# Tuning a nanobody against a HEPN domain-containing protein

The target was a HEPN domain-containing protein from Gammaproteobacteria.

Target sequence: MTKPSDDELKKALAKAAEMRESGVDSDFIAKSLLSLNYRFEVWQKVVDAAKHYLHSGQATHEHAVLVKALRDAEAIDSRNEEHEPPLGLS

Starting nanobody, numbered sequentially rather than by an antibody scheme: QVQLQESGGGLVQAGGSLRLSCAASGSISLLVRMGWYRQAPGKQRELVAHSFATGRTNYADSVKGRFTISRDNAKNTVYLQMNSLKPEDTAVYYCNALQYYTDDITEEYWGQGTQVTVSS

Predicted starting complex, target first:
Amino acid sequence: MTKPSDDELKKALAKAAEMRESGVDSDFIAKSLLSLNYRFEVWQKVVDAAKHYLHSGQATHEHAVLVKALRDAEAIDSRNEEHEPPLGLS
Amino acid sequence: QVQLQESGGGLVQAGGSLRLSCAASGSISLLVRMGWYRQAPGKQRELVAHSFATGRTNYADSVKGRFTISRDNAKNTVYLQMNSLKPEDTAVYYCNALQYYTDDITEEYWGQGTQVTVSS
Repeated sequence: MTKPSDDELKKALAKAAEMRESGVDSDFIAKSLLSLNYRFEVWQKVVDAAKHYLHSGQATHEHAVLVKALRDAEAIDSRNEEHEPPLGLS
Repeated sequence: QVQLQESGGGLVQAGGSLRLSCAASGSISLLVRMGWYRQAPGKQRELVAHSFATGRTNYADSVKGRFTISRDNAKNTVYLQMNSLKPEDTAVYYCNALQYYTDDITEEYWGQGTQVTVSS
């Protein structure tokens, strides 16, 4: 899979954010890019926390970090900012 | 959390120049714009200039041609070069930055302000 470089992505996100702030995004490309990128970044934190938890031998601190990351990610997936019950990982 | 630190304010004679600086630090993601606002006693806060992450700039009409905003992305720092200063430029100047994630999730930050006084 070909993906943009970090610099290319930064450039695209900067332009997208400017387009949304100025109201010039009739095809919703900037809206879609910003939303999808934000969700990806939040879920990447879950992936990272899971790796740390497993590498630590399931330590209590890393467990707490993972639980928080999952709650934050689930909150973002709630379309109306309604809070869902946390996952049973805490 | 982003912290903004202004510097460069002071007292200057009419016709003189000052350069303001504002350095951003902390958890910086995408500062879509950084800029300067000012508030004179008894007046509402007003935009002076914005610098966008894309390089675009925007100025209030009252400062066009006299003030120049610039940005150093490596230092997350914005500058305001103020030339041909007038007594009506006297105000507290505030650094402002906008972190933009989505339409529903933005974070706006303000500096403490730096006093600029232009004597006639």

All structures and effects described here were predicted computationally, and none was measured by experiment.

## 1. V32I and R33Q

Within the binder, the CDR1 substitutions V32I and R33Q left predicted affinity about the same. The larger I32 kept touching target A17 and also reached A14, while neutral Q33 gave up the salt bridge to target E21. A new hydrogen bond from binder S29 to target E41 may have helped offset that loss. The starting design remained the baseline.

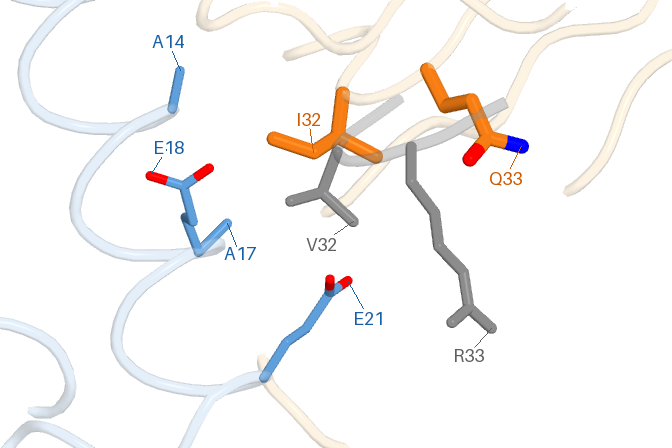
V32I and R33Q near target A14, A17, E18 and E21, with old side chains in gray, new ones in orange and target residues in blue. Only one of the repeated predictions is pictured each time, with dashes for its possible hydrogen bonds; the text counts only contacts that most of the models share.

## 2. Y101W and T102E

Predicted binding after Y101W and T102E was much weaker. Both original CDR3 residues had rested against target Y38, and this candidate could not be placed reliably on the target. Extra bulk or a negative charge beside that ring might have been responsible, but the two effects could not be separated.

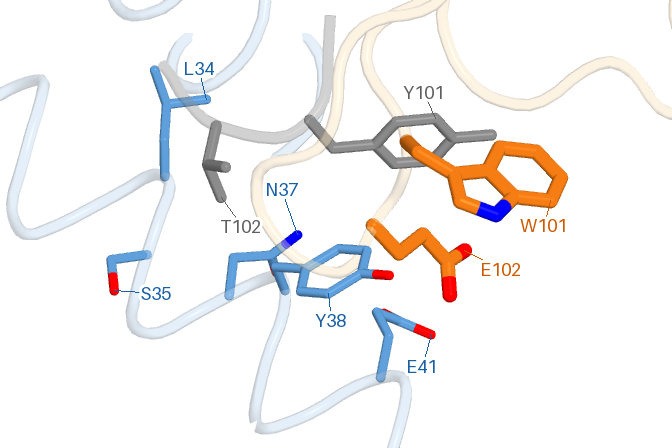
Y101W and T102E, laid onto the baseline pose, near target L34, Y38 and E41.

## 3. F52K and T102I

In the predictions, F52K with T102I appeared neutral. In CDR2, lysine traded phenylalanine's packing against target E18 for a salt bridge to E21, while binder I102 stayed against target Y38. The pose shifted, with binder D104 gaining a salt bridge to target R20 and binder R33 losing its own to target E21. Gains and losses seemed to cancel, and the baseline stood.

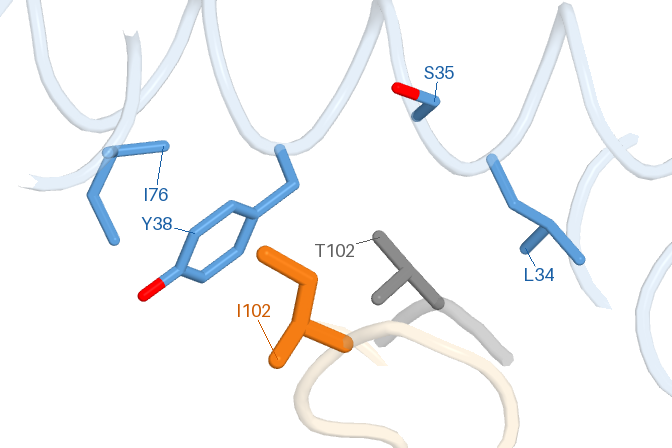
T102I beside target L34, S35, Y38 and I76.

## 4. R56K and I105S

The candidate carrying R56K and I105S looked like a step backward in the model. Binder R56 had formed a salt bridge with target E18, and binder I105 had leaned on target Y38. Lysine preserved the charge, whereas serine removed most of a nonpolar side chain, but the new pose was too uncertain to show which mattered.

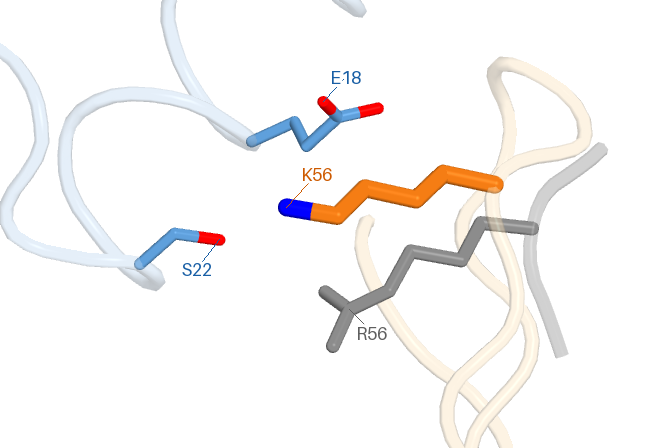
R56K beside target E18 and S22.

## 5. L98R and Y100R

Modeling suggested that, upon L98R and Y100R in CDR3, the binder gained affinity for the target. L98 had only grazed target E21, and Y100 had lain against target A17, R20 and L34. Both arginines now formed salt bridges with E21, and R100 also packed against A17 and E21. Nearby, binder V32 picked up contacts with target E18 and E21.

Arginine offers a positive tip on a long stem that can pack, which plausibly suited a glutamate next to a small alanine. Neither substitution could be credited alone, and both entered the new baseline.

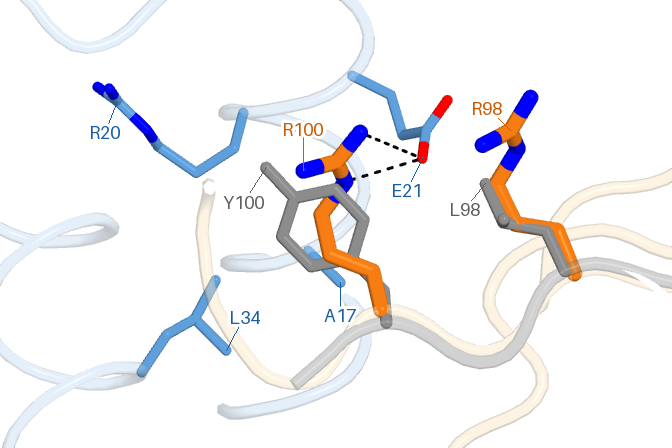
L98R and Y100R near target A17, R20, E21 and L34.

## 6. I105M

The I105M substitution sharply decreased the binder's predicted affinity. Isoleucine had sat against target Y38, and with methionine the model found no convincing way to bind. Since both are hydrophobic, the compact, branched shape of isoleucine probably mattered too.

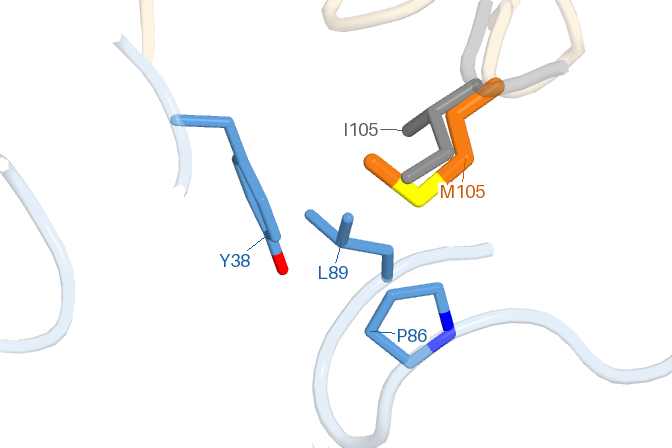
I105M near target Y38, P86 and L89.

## 7. T54R and T102N

Computed binding after T54R and T102N was far weaker. Binder T54 had touched target K15 and hydrogen-bonded to E18, while binder T102 had met target Y38. No dependable pose emerged. A long, positive side chain near K15 could have been unfavorable, as could a more polar one against Y38.

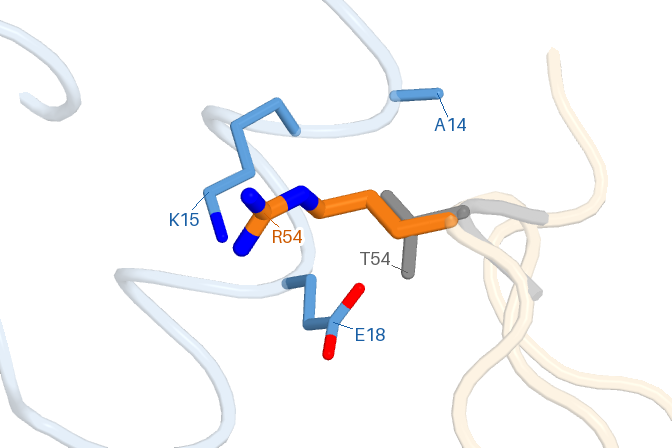
T54R, laid onto the baseline pose, near target A14, K15 and E18.

## 8. L30I, R100N, Y101D and I105Y

Together, L30I, R100N, Y101D and I105Y appeared to compromise predicted binding severely. They altered the binder's contacts with target L13 and A14 (through L30), A17 and E21 (through R100), and Y38 (through Y101 and I105). With so much changed and no trustworthy structure, no single cause could be identified.

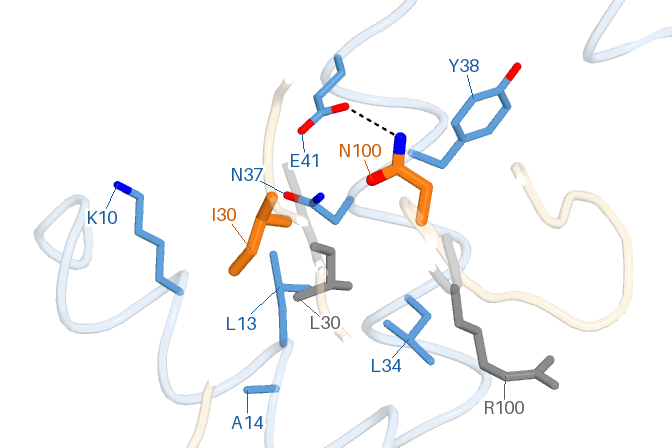
L30I and R100N, with target K10, L13, A14, L34 and Y38.

## 9. L30V

The L30V candidate looked like a wash in the model. Leucine in CDR1 had spanned target L13 and A14, whereas the shorter valine reached only A14. A smaller hydrophobic residue apparently sufficed, but it offered no advantage, so the baseline kept L30.

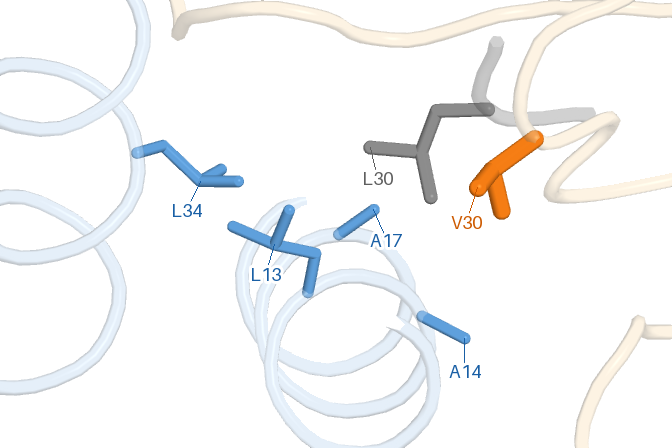
L30V near target L13, A14, A17 and L34.

## 10. F52L

Modeling suggested that the binder retained its affinity upon F52L. Leucine took over the packing against target E18, although binder T54 lost touch with target K15 and binder R100 stopped packing against target E21. The aromatic ring therefore seemed dispensable, but with nothing gained, F52 stayed.

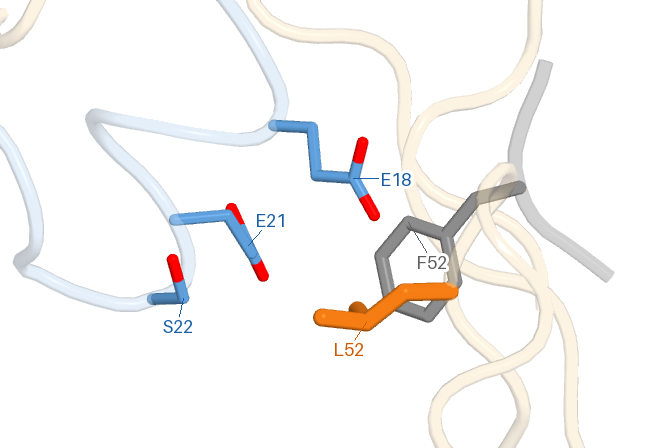
F52L beside target E18, E21 and S22.

## 11. T54S and I105D

Within the binder, T54S and I105D greatly decreased predicted affinity, leaving no credible pose. Serine kept the hydroxyl of a residue that had hydrogen-bonded to target E18, but lacked its methyl group. Aspartate put a charge where isoleucine had met target Y38. Given the sensitivity seen with I105M, I105D was the likelier cause, though it was not isolated.

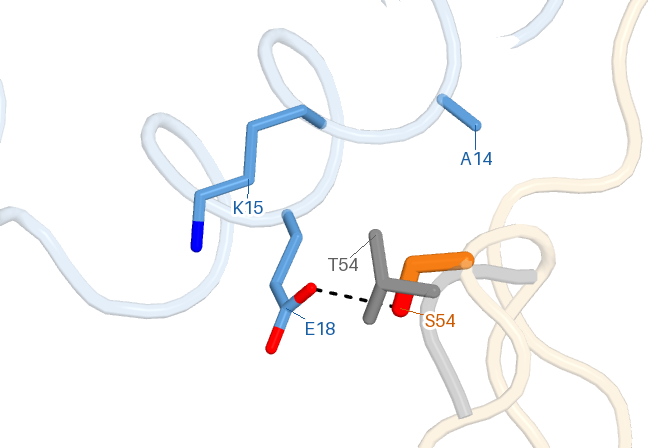
T54S near target A14, K15 and E18.

## 12. T54N, R56N, R98Y and R100N

Binding after T54N, R56N, R98Y and R100N was predicted to be much weaker. Binder T54 and R56 had engaged target E18, while binder R98 and R100 had paired with target E21. The new contacts could not be established, but stripping positive charge from the surface facing these glutamates was a plausible explanation.

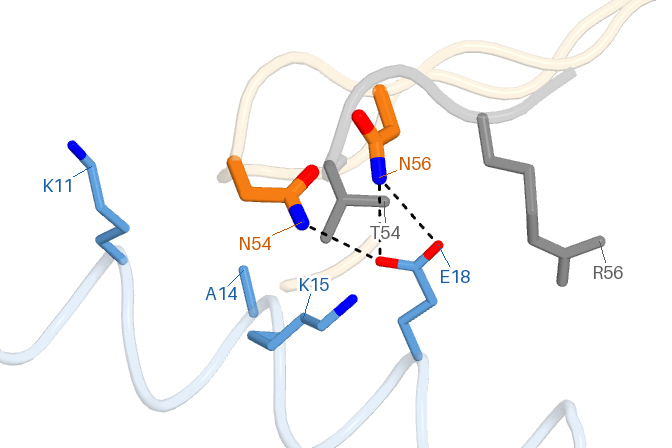
T54N and R56N near target K11, A14, K15 and E18.

## 13. I105T

According to the calculations, I105T appeared to compromise binding. Threonine did not hold isoleucine's contact with target Y38. Elsewhere, binder L30 left target L13, and binder R100 sat close to the like-charged target R20. Threonine is branched like isoleucine but smaller and polar, which suggested that branching alone was not enough. The baseline kept I105.

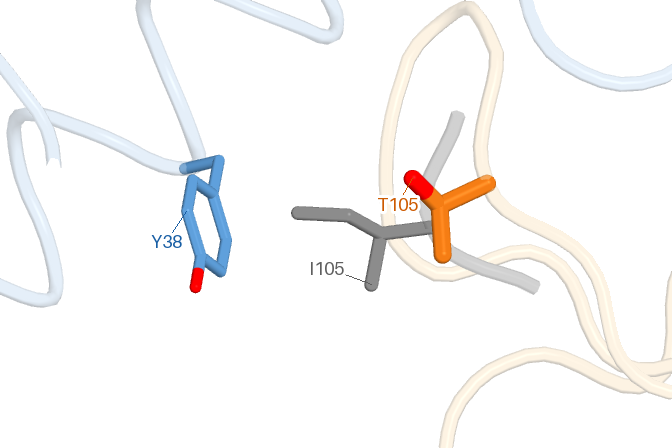
I105T and target Y38.

## 14. R33L, F52Y, Y101D and D103S

The candidate with R33L, F52Y, Y101D and D103S looked like a large step backward in the model, and its placement was uncertain. In the baseline, binder R33 had only brushed target E21, while binder F52 and Y101 had rested on target E18 and Y38, respectively. Binder D103 had formed a salt bridge with target R20. Losing that charge pair or the Y101 ring could have hurt, but neither was tested alone.

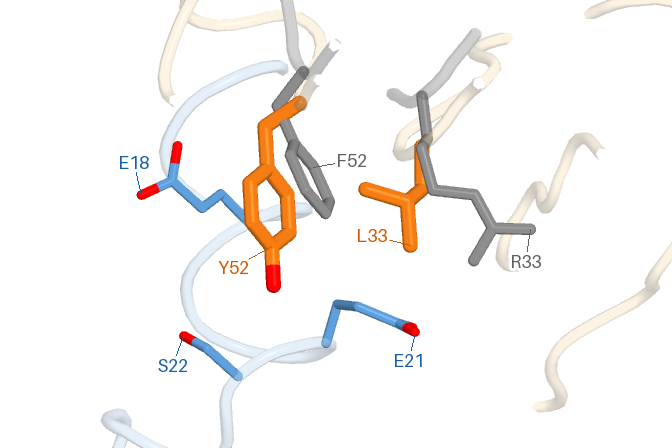
R33L and F52Y near target E18, E21 and S22.

## 15. T54Y and D103Q

Modeling suggested that, upon T54Y and D103Q, the binder lost much of its affinity. No reliable complex was obtained. Tyrosine may have been too large for the place threonine had occupied against target K15 and E18, and neutral glutamine could not reproduce aspartate's salt bridge to target R20.

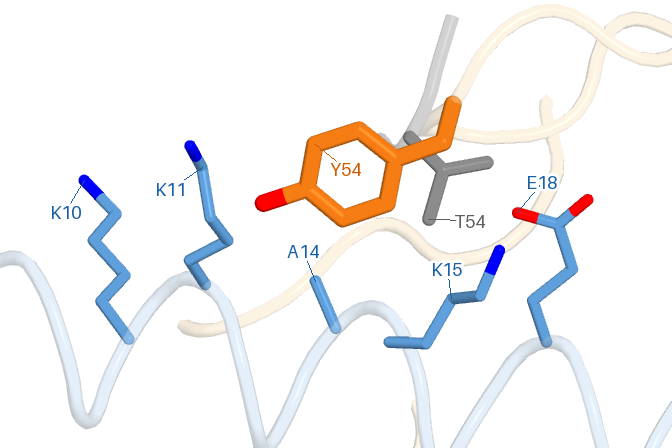
T54Y near target K10, K11, A14, K15 and E18.

## 16. V32N, F52L, Y101H and I105G

The combination of V32N, F52L, Y101H and I105G steeply decreased predicted affinity and left the pose unresolved. F52L had been tolerated alone, so suspicion fell on the others. Binder V32 had contacted target A17, E18 and E21, while binder Y101 and I105 had both met target Y38. Glycine removed the sensitive side chain at 105 entirely, which might have been enough.

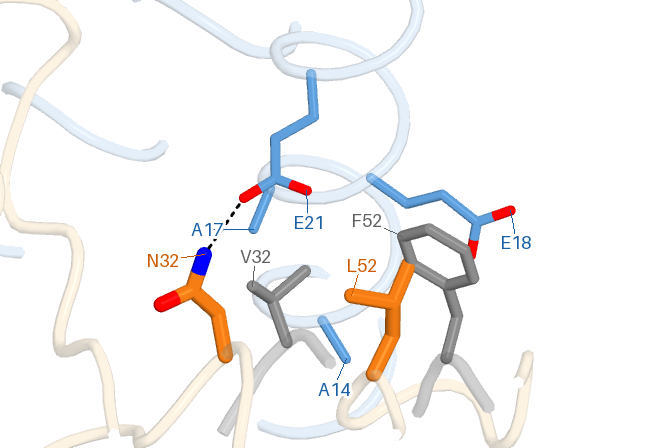
V32N and F52L near target A14, A17, E18 and E21.

## 17. V32T

Predicted binding after V32T was much stronger. Valine had contacted target A17, E18 and E21, whereas threonine kept only A17, and binder T54 regained its contact with target A14. These contacts did not explain so large a gain. One possibility was that swapping a methyl for a hydroxyl preserved the shape while better suiting the nearby glutamates. T32 joined the baseline.

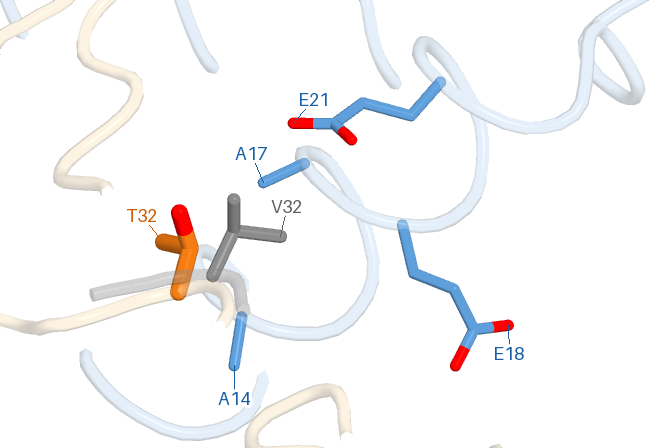
V32T near target A14, A17, E18 and E21.

## 18. S29W, T54A, R56G and E107D

In the predictions, S29W, T54A, R56G and E107D together appeared to boost binding. In CDR1, serine had scarcely reached target K10, but tryptophan lay against both K10 and L13, whose aliphatic carbons can suit a broad ring. Binder A54 kept the packing against target A14, K15 and E18 while losing threonine's hydrogen bond. Binder G56 hydrogen-bonded to E18 through its backbone, replacing arginine's packing there. Binder position 107 had no lasting target contact before or after.

The added packing and the backbone bond were plausible contributors, though neither was isolated. All four substitutions were carried forward.

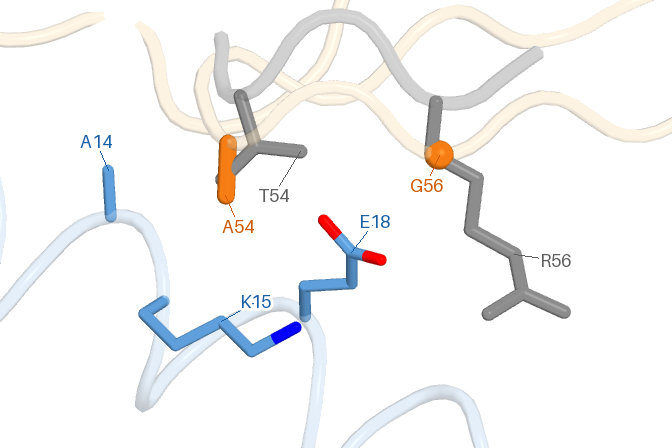
T54A and R56G near target A14, K15 and E18.

## The resulting design

The best design combined S29W, V32T, T54A, R56G, L98R, Y100R and E107D. It was predicted to be far better than the starting nanobody, and its interface was modeled with confidence.

Final sequence: QVQLQESGGGLVQAGGSLRLSCAASGSIWLLTRMGWYRQAPGKQRELVAHSFAAGGTNYADSVKGRFTISRDNAKNTVYLQMNSLKPEDTAVYYCNARQRYTDDITDEYWGQGTQVTVSS

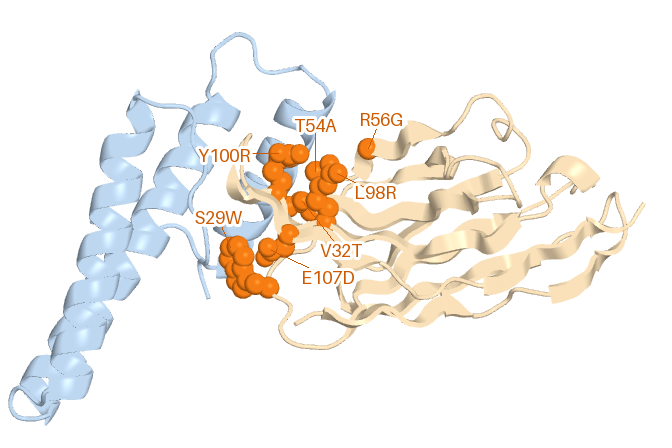
The whole final complex, with the target in pale blue, the binder in pale orange and side chains that differ from the start as orange spheres.

## What this target wants from a binder

The predictions favored complementary charges along the target's helical face. Arginines at binder positions 98 and 100 joined R33 around target E21, and binder D103 paired with target R20. Candidates that removed R98, R100 or D103 fared much worse, though always with other substitutions present.

At target Y38, the predictions favored packing by binder Y101, T102 and I105. Isoleucine at 105 was the clearest requirement, since methionine and threonine each hurt alone. Y101 was replaced only in combinations, all unfavorable, while position 102 accepted isoleucine in a neutral pair.

Near target K10, L13 and A14, the favored design used hydrophobic side chains, with tryptophan at binder position 29 and leucine at 30, where valine had also been tolerated. Against target A17, the small, polar threonine at binder position 32 gave the only gain traceable to a single substitution. Around target E18, phenylalanine or leucine served at binder position 52, and the best design placed small residues at 54 and 56.

The predictions thus argued against disturbing the packing at target Y38 or stripping the charged partners of target E21 and R20, and, more tentatively, against bulky side chains at binder position 54.